Interviewer: The target is a DUF7793 domain-containing protein from Nannocystis: MPFFYEEATTPQNRPLLRILARDEVTLADAEGLGARIEVGAPNHRWRILSIVEKGTEYSAGARKYFPSLQPKYGAIAVVVTSPIVRAAINMMMRLTGQAPNLRLFTTEAEGLAWLDELEI

The starting binder is a nanobody, numbered sequentially along its chain: EVQLVESGGGLVQPGGSLTLSCAASGFSISTAFMAWYRQAPGKKRELVAGIDRAGYTGYMDSVKGRFTISRDNAKNSVYLQMNSLRAEDTAVYYCAAYQIVGPLLVSYWGQGTLVTVSS

The two are predicted to dock like this:
């Protein structure tokens, strides 16, 4: 399975959906996340901590679908741990302001801390 | 199919100039952070320059003032102008693209183009 979900809380007891992405993410997998966070669904407008494993791939369908999810989550921390990508992430963070509710991190701890401090 | 294809590498004298090109297909670079990396023989691949969607640029310290990254969204291409080349700039240069897609960061890589700086 390319998505592994865990409902958790931040240190301040804020609801958090932790996602581990691996292998190949298809359109059906992306729609599965959509169903969890849709209006009226259990995780609607939750904080999301998304951990992307090295080598994770995404179908064209999944990539086209994911932008539609932006209004359905409260905030997203995307954690990418690959050393070769980390330099580019660090540069991106310096060059452009990130969206108020979306941010890239190189460690899970930093992403969690940001989500814990963020005002919804 | 997403592809990044580098061109413009070659042999150049110290102090010379080259322009590298990276042509993208299968996606629009207008939605991506674009970067040039290089890998010298026996060394790890390192980030050289980056350019964000708005056109802001960043460089590694050793190339600042000598290299310029640019993008042409209409041609779906990214360029690296390399001036005042030194022997230490000898490497295979790779184009990379990064897109944030929902909860994910998607990356693409080119095959590389060789730059040799030699007398």
């Amino acid at each position: 399975m390319p998505f592994f979900y865990e409902e958790a809380t931040t240190p301040q007891n804020r609801p958090l959906l932790r996602i581990l992405a691996r292998d190949e993410v298809t359109l059906a997998d992306a729609e599965g996340l959509g169903a969890r966070i849709e209006v009226g669904a259990p995780n609607h407008r939750w904080r999301i901590l998304s951990i992307v494993e090295k080598g994770t791939e995404y179908s064209a369908g999944a990539r086209k679908y994911f932008p539609s999810l932006q209004p359905k989550y409260g905030a997203i921390a995307v954690v990418v741990t690959s050393p070769i990508v980390r330099a580019a992430i660090n540069m991106m963070m310096r060059l452009t302001g990130q969206a108020p509710n979306l941010r890239l991190f190189t460690t899970e701890a930093e992403g969690l801390a940001w989500l814990d401090e963020l005002e919804i | 199919e997403v592809q990044l294809v580098e061109s413009g590498g070659g042999l150049v004298q110290p102090g010379g100039s080259l322009t590298l090109s990276c042509a993208a297909s299968g996606f629009s670079i207008s939605t991506a952070f674009m970067a040039w990396y290089r890998q010298a023989p026996g060394k790890k691949r390192e980030l050289v320059a980056g350019i964000d969607r708005a056109g802001y640029t960043g460089y590694m310290d050793s190339v600042k003032g000598r290299f310029t990254i640019s993008r042409d969204n209409a041609k779906n291409s990214v360029y690296l102008q390399m001036n005042s080349l030194r022997a230490e700039d000898t490497a295979v240069y790779y184009c990379a693209a990064y897109q944030i897609v929902g909860p994910l960061l998607v990356s693409y890589w080119g095959q590389g183009t060789l730059v040799t700086v030699s007398s």

All structures and binding outcomes here are computational estimates, and none has been measured.

The first mutant combines V101L and P103D in the binder's CDR3. V101 lies against target R63 and F66, while P103 touches F66 and makes a backbone hydrogen bond to target S50. Could the pair cost the binder some grip?

Designer: Yes, the predicted grip loosens greatly, so the start remains the incumbent, our best design so far. No reliable pose emerges. Trading a rigid proline for a charge beside an aromatic ring may be costly, but this mutant cannot separate the two changes.

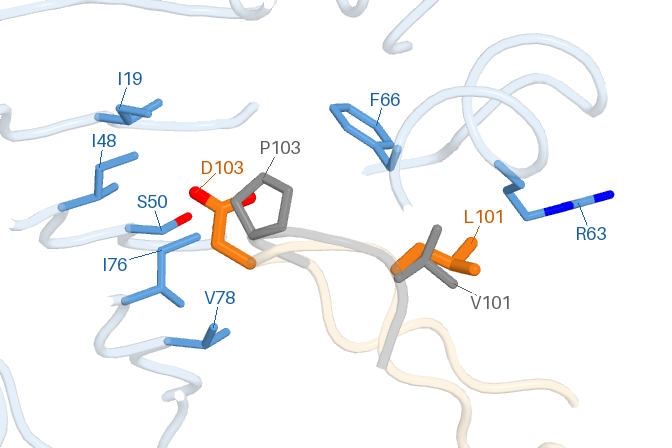
P103D and V101L, laid onto the earlier pose near target S50, R63 and F66, with old side chains gray, new ones orange and target residues blue. In every panel, a dashed line is a polar contact in that particular model; a bond that most other predictions lack is treated as absent in the text.

Interviewer: Y56 in CDR2 grazes target L95, and Y98 in CDR3 rests on target V85 and A88. In which direction do Y56T and Y98I push binding?

Designer: Nowhere much in the prediction, and the incumbent stays. T56 settles against target L95, while I98 keeps A88 but loses V85. A small gain may offset a small loss.

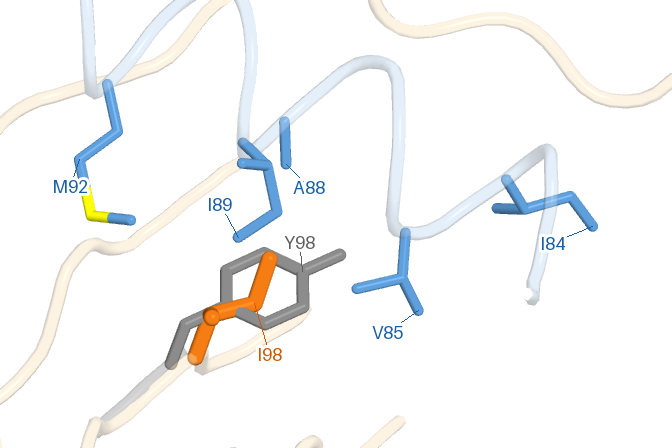
Y98I beside target V85, A88 and M92.

Interviewer: G58 in CDR2 skims target M91 and L95, and G102 in CDR3 skims target F66, I76, V78 and L102. Is it true that G58K with G102S would leave binding unaffected?

Designer: No, binding is predicted to drop, and neither is kept. The pose is too uncertain to read. Either glycine might provide room or backbone freedom that its replacement removes.

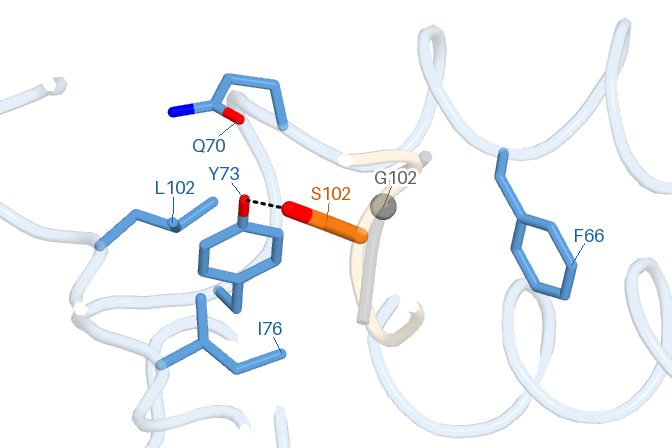
G102S near target F66, Q70, Y73, I76 and L102.

Interviewer: The binder's L104, in CDR3, sits against target Y58 and F66. True or false: L104V strengthens binding.

Designer: True, predicted binding improves, and this becomes the incumbent. V104 keeps both aromatic partners, while binder D52 gains target L95 and binder V101 gains target P67. The shorter side chain may let the loop seat better while staying hydrophobic.

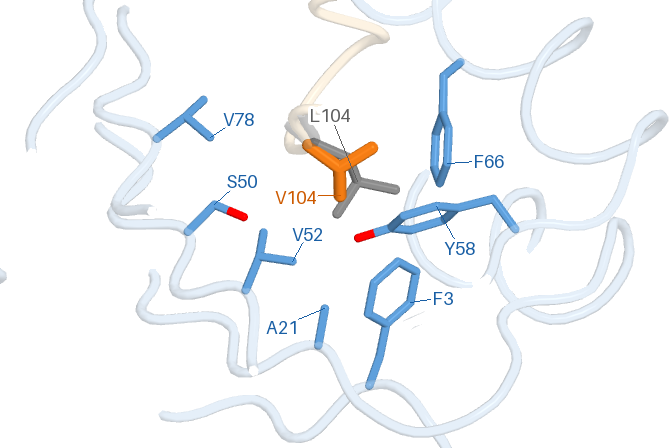
L104V among target V52, Y58 and F66.

Interviewer: I100 in CDR3 contacts the target's strand residues L102 and L104. Would I100F bind any differently from the incumbent?

Designer: Yes, far more weakly by the computed estimate, so isoleucine stays. There is no trustworthy pose to inspect, but a rigid ring may be too bulky for a space that suits a branched aliphatic chain.

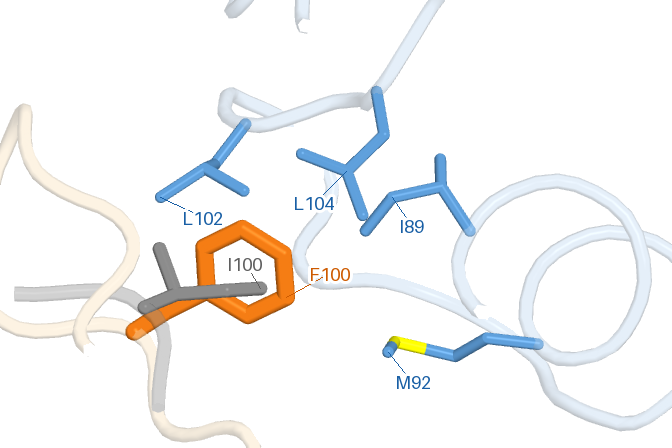
I100F near target I89, M92, L102 and L104.

Interviewer: D52 in CDR2 touches target L95, and L105 in CDR3 touches target V80 and L104. My colleague thinks D52G with L105I binds more poorly than the incumbent. What is your opinion?

Designer: Predicted binding is comparable, and the incumbent stands. Both new residues make only glancing contacts, and binder P103 loses its hydrogen bond to target S50, while binder F33 gains target A88. The contacts don't explain why those losses cost so little.

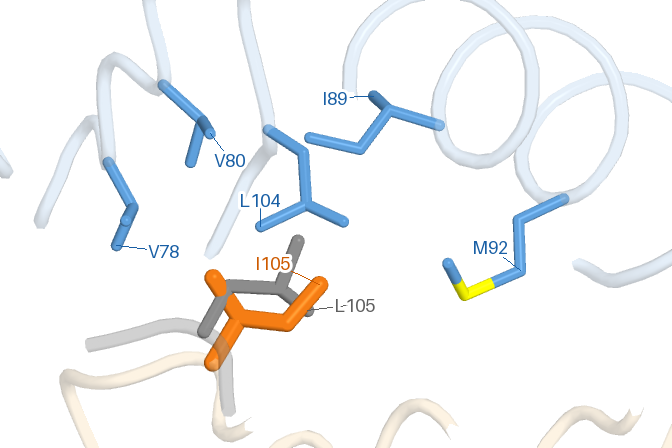
L105I near target V78, V80, I89 and L104.

Interviewer: G50 in CDR2 only brushes target M91. Could G50L cost the binder some of its hold?

Designer: No, the modelled hold stays about as before, and the mutation is not carried forward. L50 reaches target M91 and M92 on a helix, and binder D52 shifts from target L95 to T96. There seems to be room here, but little reward for filling it.

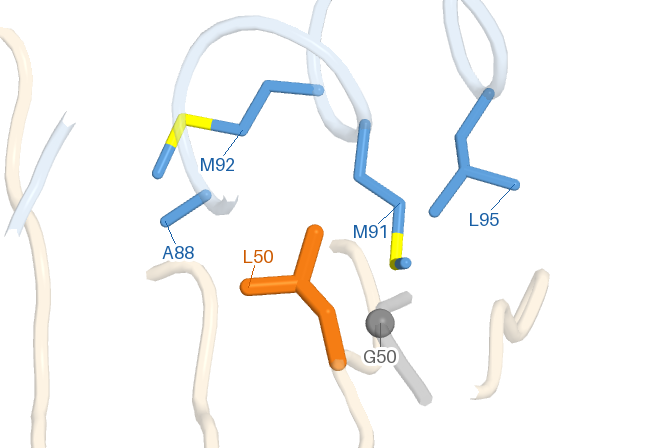
G50L facing target A88, M91, M92 and L95.

Interviewer: The binder's V104 nestles against target Y58 and F66. Which way does V104D push binding?

Designer: Steeply downward in the prediction, so valine stays. No dependable pose is found. Burying a carboxylate among aromatic rings probably strips away its water without supplying a compensating charge.

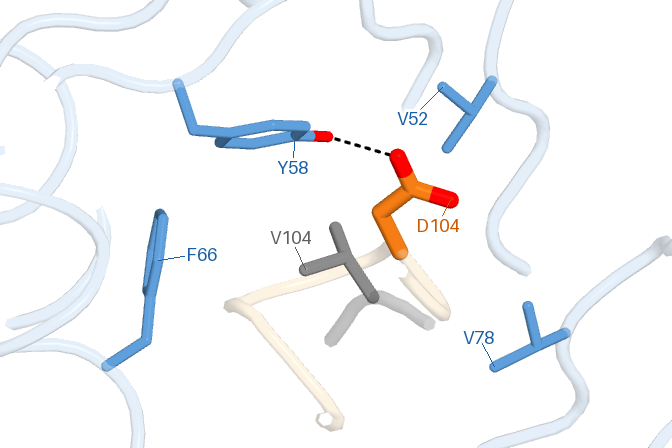
V104D near target V52, Y58, F66 and V78.

Interviewer: Back in CDR2, G58 lightly touches target M91 and L95. Is it true that G58R would leave binding unaffected?

Designer: No, computed binding falls, and glycine stays. R58 lies against target M91 and hydrogen bonds to its backbone, so the contacts alone don't explain the loss. Accommodating a long, charged side chain may cost more than that bond returns.

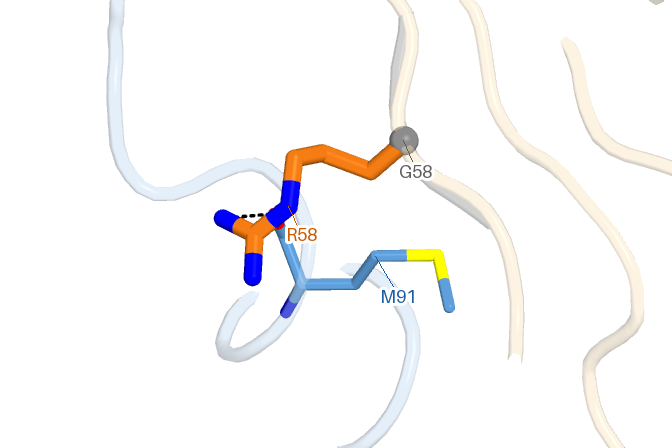
G58R beside target M91, with the old binder laid onto the new pose.

Interviewer: In CDR3, P103 now touches target L33, F66 and I76 and bonds to S50, while V104 meets target Y58 and F66. True or false: P103V with V104F strengthens binding.

Designer: False; predicted binding gets weaker, and neither is kept. V103 retains the backbone bond and touches target F66, Y73 and I76. F104 adds target F3, A21 and V52 to its aromatic partners. Crowding by the ring or loss of proline's rigidity could outweigh that wider contact.

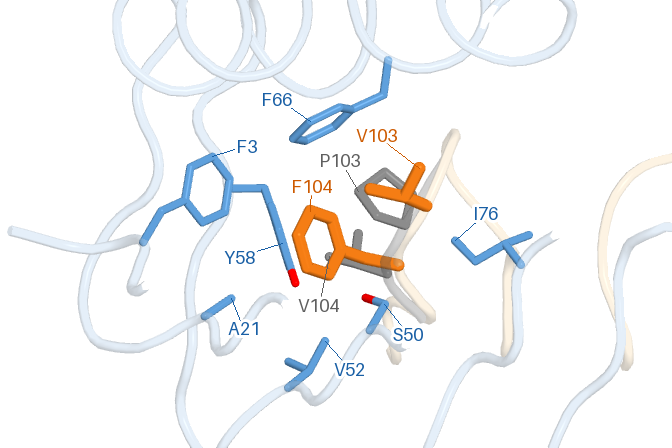
P103V and V104F among target F3, A21, S50, V52, Y58, F66 and I76.

Interviewer: T57 in CDR2 just grazes target L95. Would T57V bind any differently?

Designer: No, essentially no differently in the model, so the incumbent holds. V57 has no consistent target contact, and binder D52 loses target L95. Position 57 is probably too peripheral for this swap to matter.

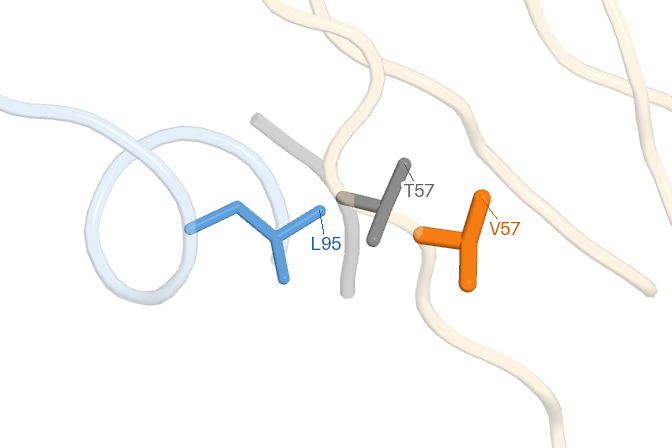
T57V near target L95.

Interviewer: F33 in CDR1 covers target M91, M92 and L95, and Y108 in CDR3 hydrogen bonds to target R63. My colleague expects F33V with Y108G to bind more poorly. Do you agree?

Designer: Yes, predicted binding is far weaker, and both aromatics stay. The mutant has no convincing pose. Valine probably covers less of the helix, and glycine has no side chain to offer target R63, but I can't apportion the damage.

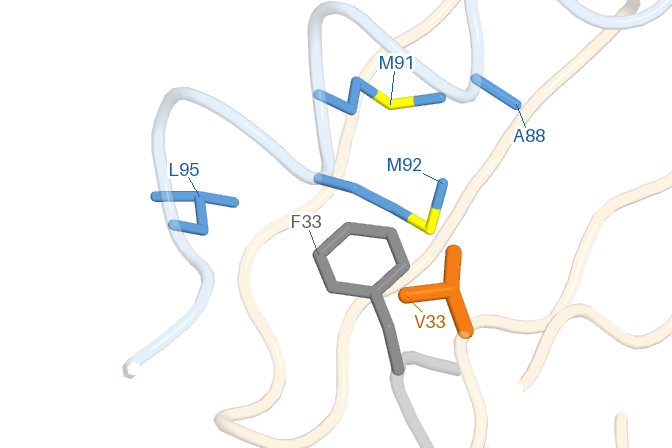
F33V facing target A88, M91, M92 and L95.

Interviewer: In the incumbent's CDR2, D52 rests on target L95 and Y56 on target T96. Could D52S with Y56R cost some grip?

Designer: No, the predicted grip tightens, and both join L104V in the new incumbent. S52 only skims target L95 and T96, while R56 lies along L95. Removing an acid beside a hydrophobic patch may help, as may arginine's long reach, though neither mutation is tested alone.

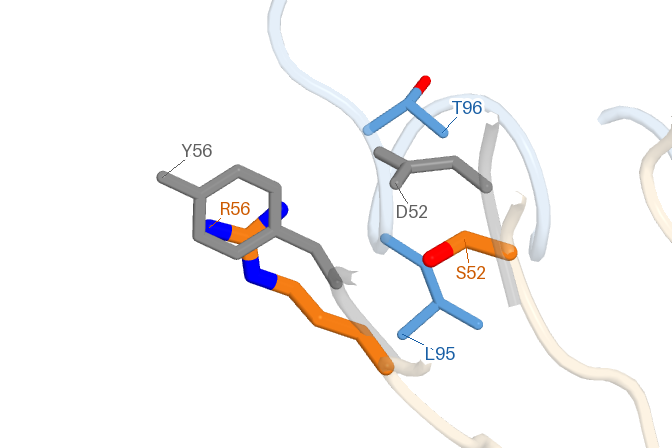
D52S and Y56R beside target L95 and T96.

Interviewer: Given that light contact between binder S52 and target L95 and T96, in which direction does S52F push binding?

Designer: Downward, as computed, so serine stays. F52 presses on target M92 and T96, but binder F33 trades target L95 for A88, and the binder's framework L47 loses A88. The ring seems to disturb its neighbours' packing.

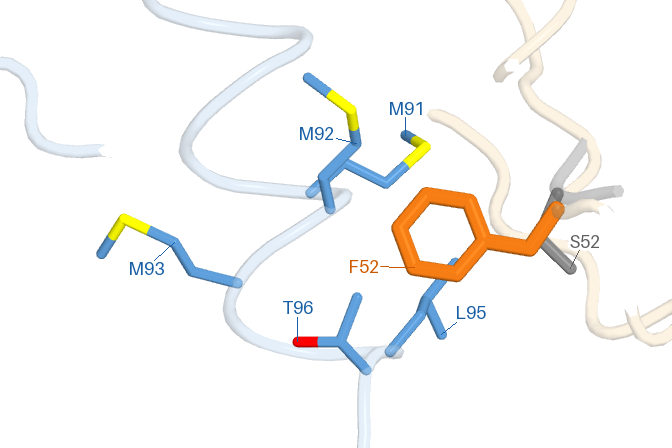
S52F against target M92, L95 and T96.

Interviewer: The binder's G102 makes only faint contact with target F66, I76, V78 and L102. Is it true that G102R would leave binding unaffected?

Designer: No, predicted binding rises greatly, and this mutant becomes the incumbent. R102 lies against target Q70, Y73, I76 and L102, with a backbone hydrogen bond to Y73. Binder P103 also gains Y73, although binder L105 loses target I89 and L104. Arginine probably fills space that glycine leaves empty and serine would be too short to span.

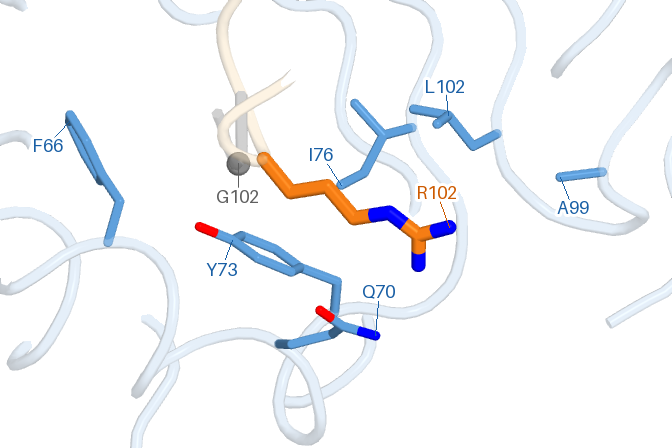
G102R among target Q70, Y73, I76 and L102.

Interviewer: G58 in CDR2 still skims target M91 and L95. True or false: G58L strengthens binding.

Designer: False; modelled binding gets far weaker, and glycine stays. L58 touches target M91 and binder L105 gains target M92, but binder L47, I100 and V101 lose target A88, L102 and F66, respectively. Since the lysine and arginine mutants also fare worse, I suspect that bulk here shifts the binder, whatever the charge.

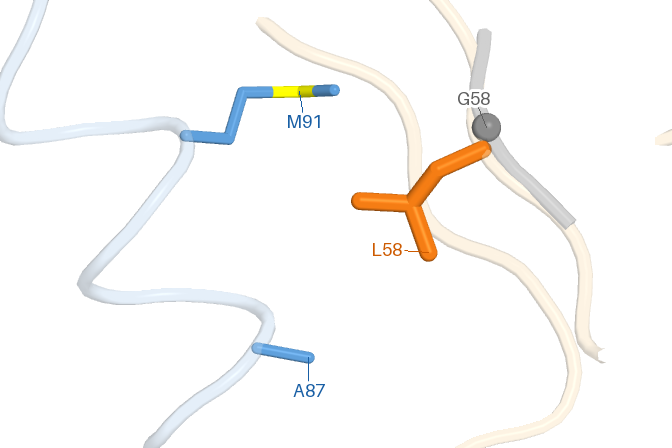
G58L near target A87 and M91, with the old binder laid onto the new pose.

Interviewer: Binder F33 lies over target M91, M92 and L95, and binder Y98 over target V85, A88 and M92. Would F33V with Y98M bind any differently?

Designer: Yes, far more weakly in the prediction, so neither is kept. No credible pose results, perhaps because two rings covering the same helix vanish together. Both mutants containing F33V fare badly, which casts suspicion on it without isolating it.

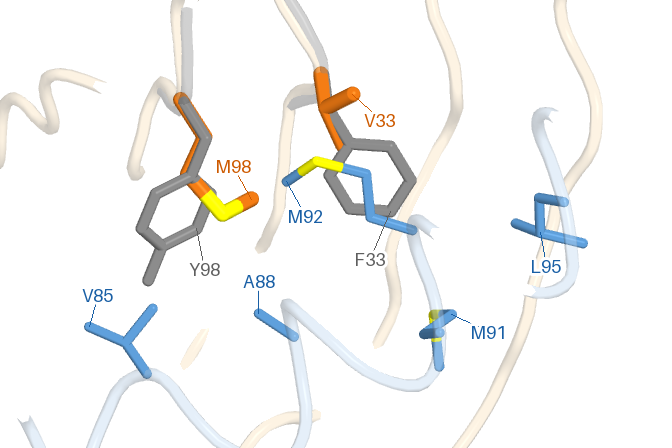
F33V and Y98M, laid onto the earlier pose, near target V85, A88, M91, M92 and L95.

Interviewer: L105 in CDR3 now leans on target V80. Is my colleague right that L105M binds more poorly than the incumbent?

Designer: No, computed binding is comparable, and leucine stays. M105 keeps target V80 and adds I89. Together with the isoleucine mutant, this suggests the site tolerates several hydrophobic shapes of similar size.

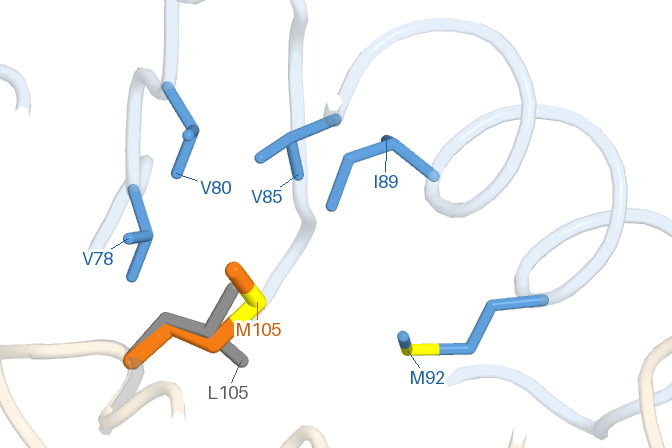
L105M near target V80, I89 and M92.

Interviewer: V101 in CDR3 touches target F66 and P67. Could V101L by itself loosen the grip?

Designer: No, the expected grip stays about the same, and the incumbent remains. L101 keeps target F66 and exchanges P67 for R63. That tolerance points to P103D as the likelier problem in the first mutant, although the surrounding design has since changed.

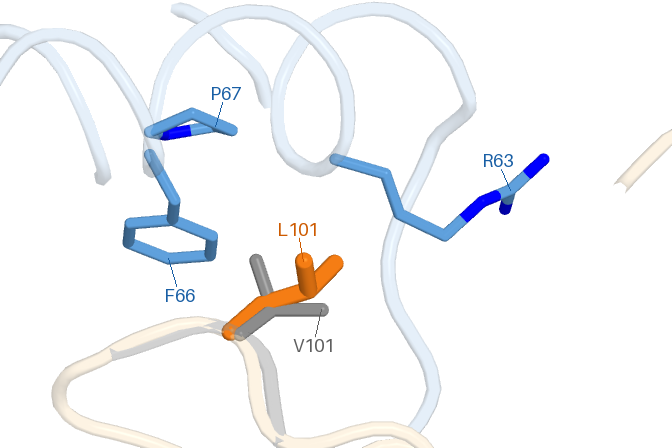
V101L beside target R63, F66 and P67.

Interviewer: Which design ranks best overall?

Designer: The one carrying D52S, Y56R, G102R and L104V. It has a confidently modelled interface and is predicted to bind far better than the start.

Its sequence is: EVQLVESGGGLVQPGGSLTLSCAASGFSISTAFMAWYRQAPGKKRELVAGISRAGRTGYMDSVKGRFTISRDNAKNSVYLQMNSLRAEDTAVYYCAAYQIVRPVLVSYWGQGTLVTVSS

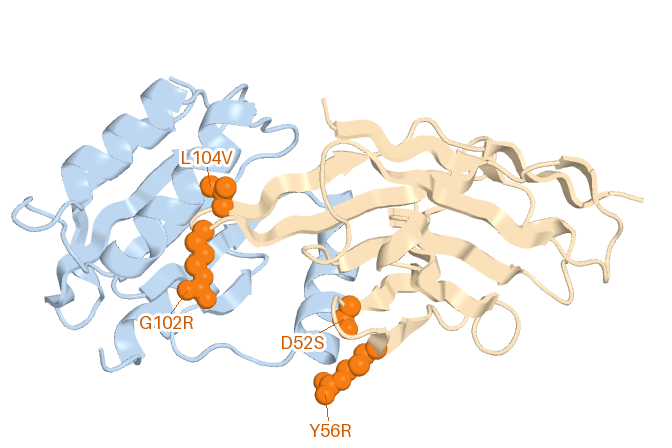
The final complex, with the target pale blue, the binder pale orange and side chains that differ from the start as orange spheres.

Interviewer: What does this target want from a binder?

Designer: The predictions favor covering two largely hydrophobic surfaces. One is the target's helical stretch from I84 to T96. The binder's aromatic F33 and Y98 lie along it with framework L47, while framework Y37, R45 and W109 gather around target I84. At the other end, they favor a small binder residue at 52 paired with R56, which in the final model hydrogen bonds to the backbone of target L95.

The other surface takes CDR3. There the predictions favor isoleucine at 100, a long arginine at 102 reaching target Q70 and Y73, proline at 103 with its backbone bonded to target S50, and a compact valine at 104 against target Y58 and F66. Binder Y108 adds a hydrogen bond to target R63. Binder positions 50, 57, 101 and 105 tolerate the hydrophobic swaps tried, though V101L does so only on its own.

On the binder, the predictions argue against bulk at 58, phenylalanine at 52 or 100, an acid at 104 and probably 103, and removing the ring at 33 together with that at 98 or 108. Extra contacts alone are a poor guide: a larger side chain seems to pay only where there is room and the rest of the interface stays largely in place.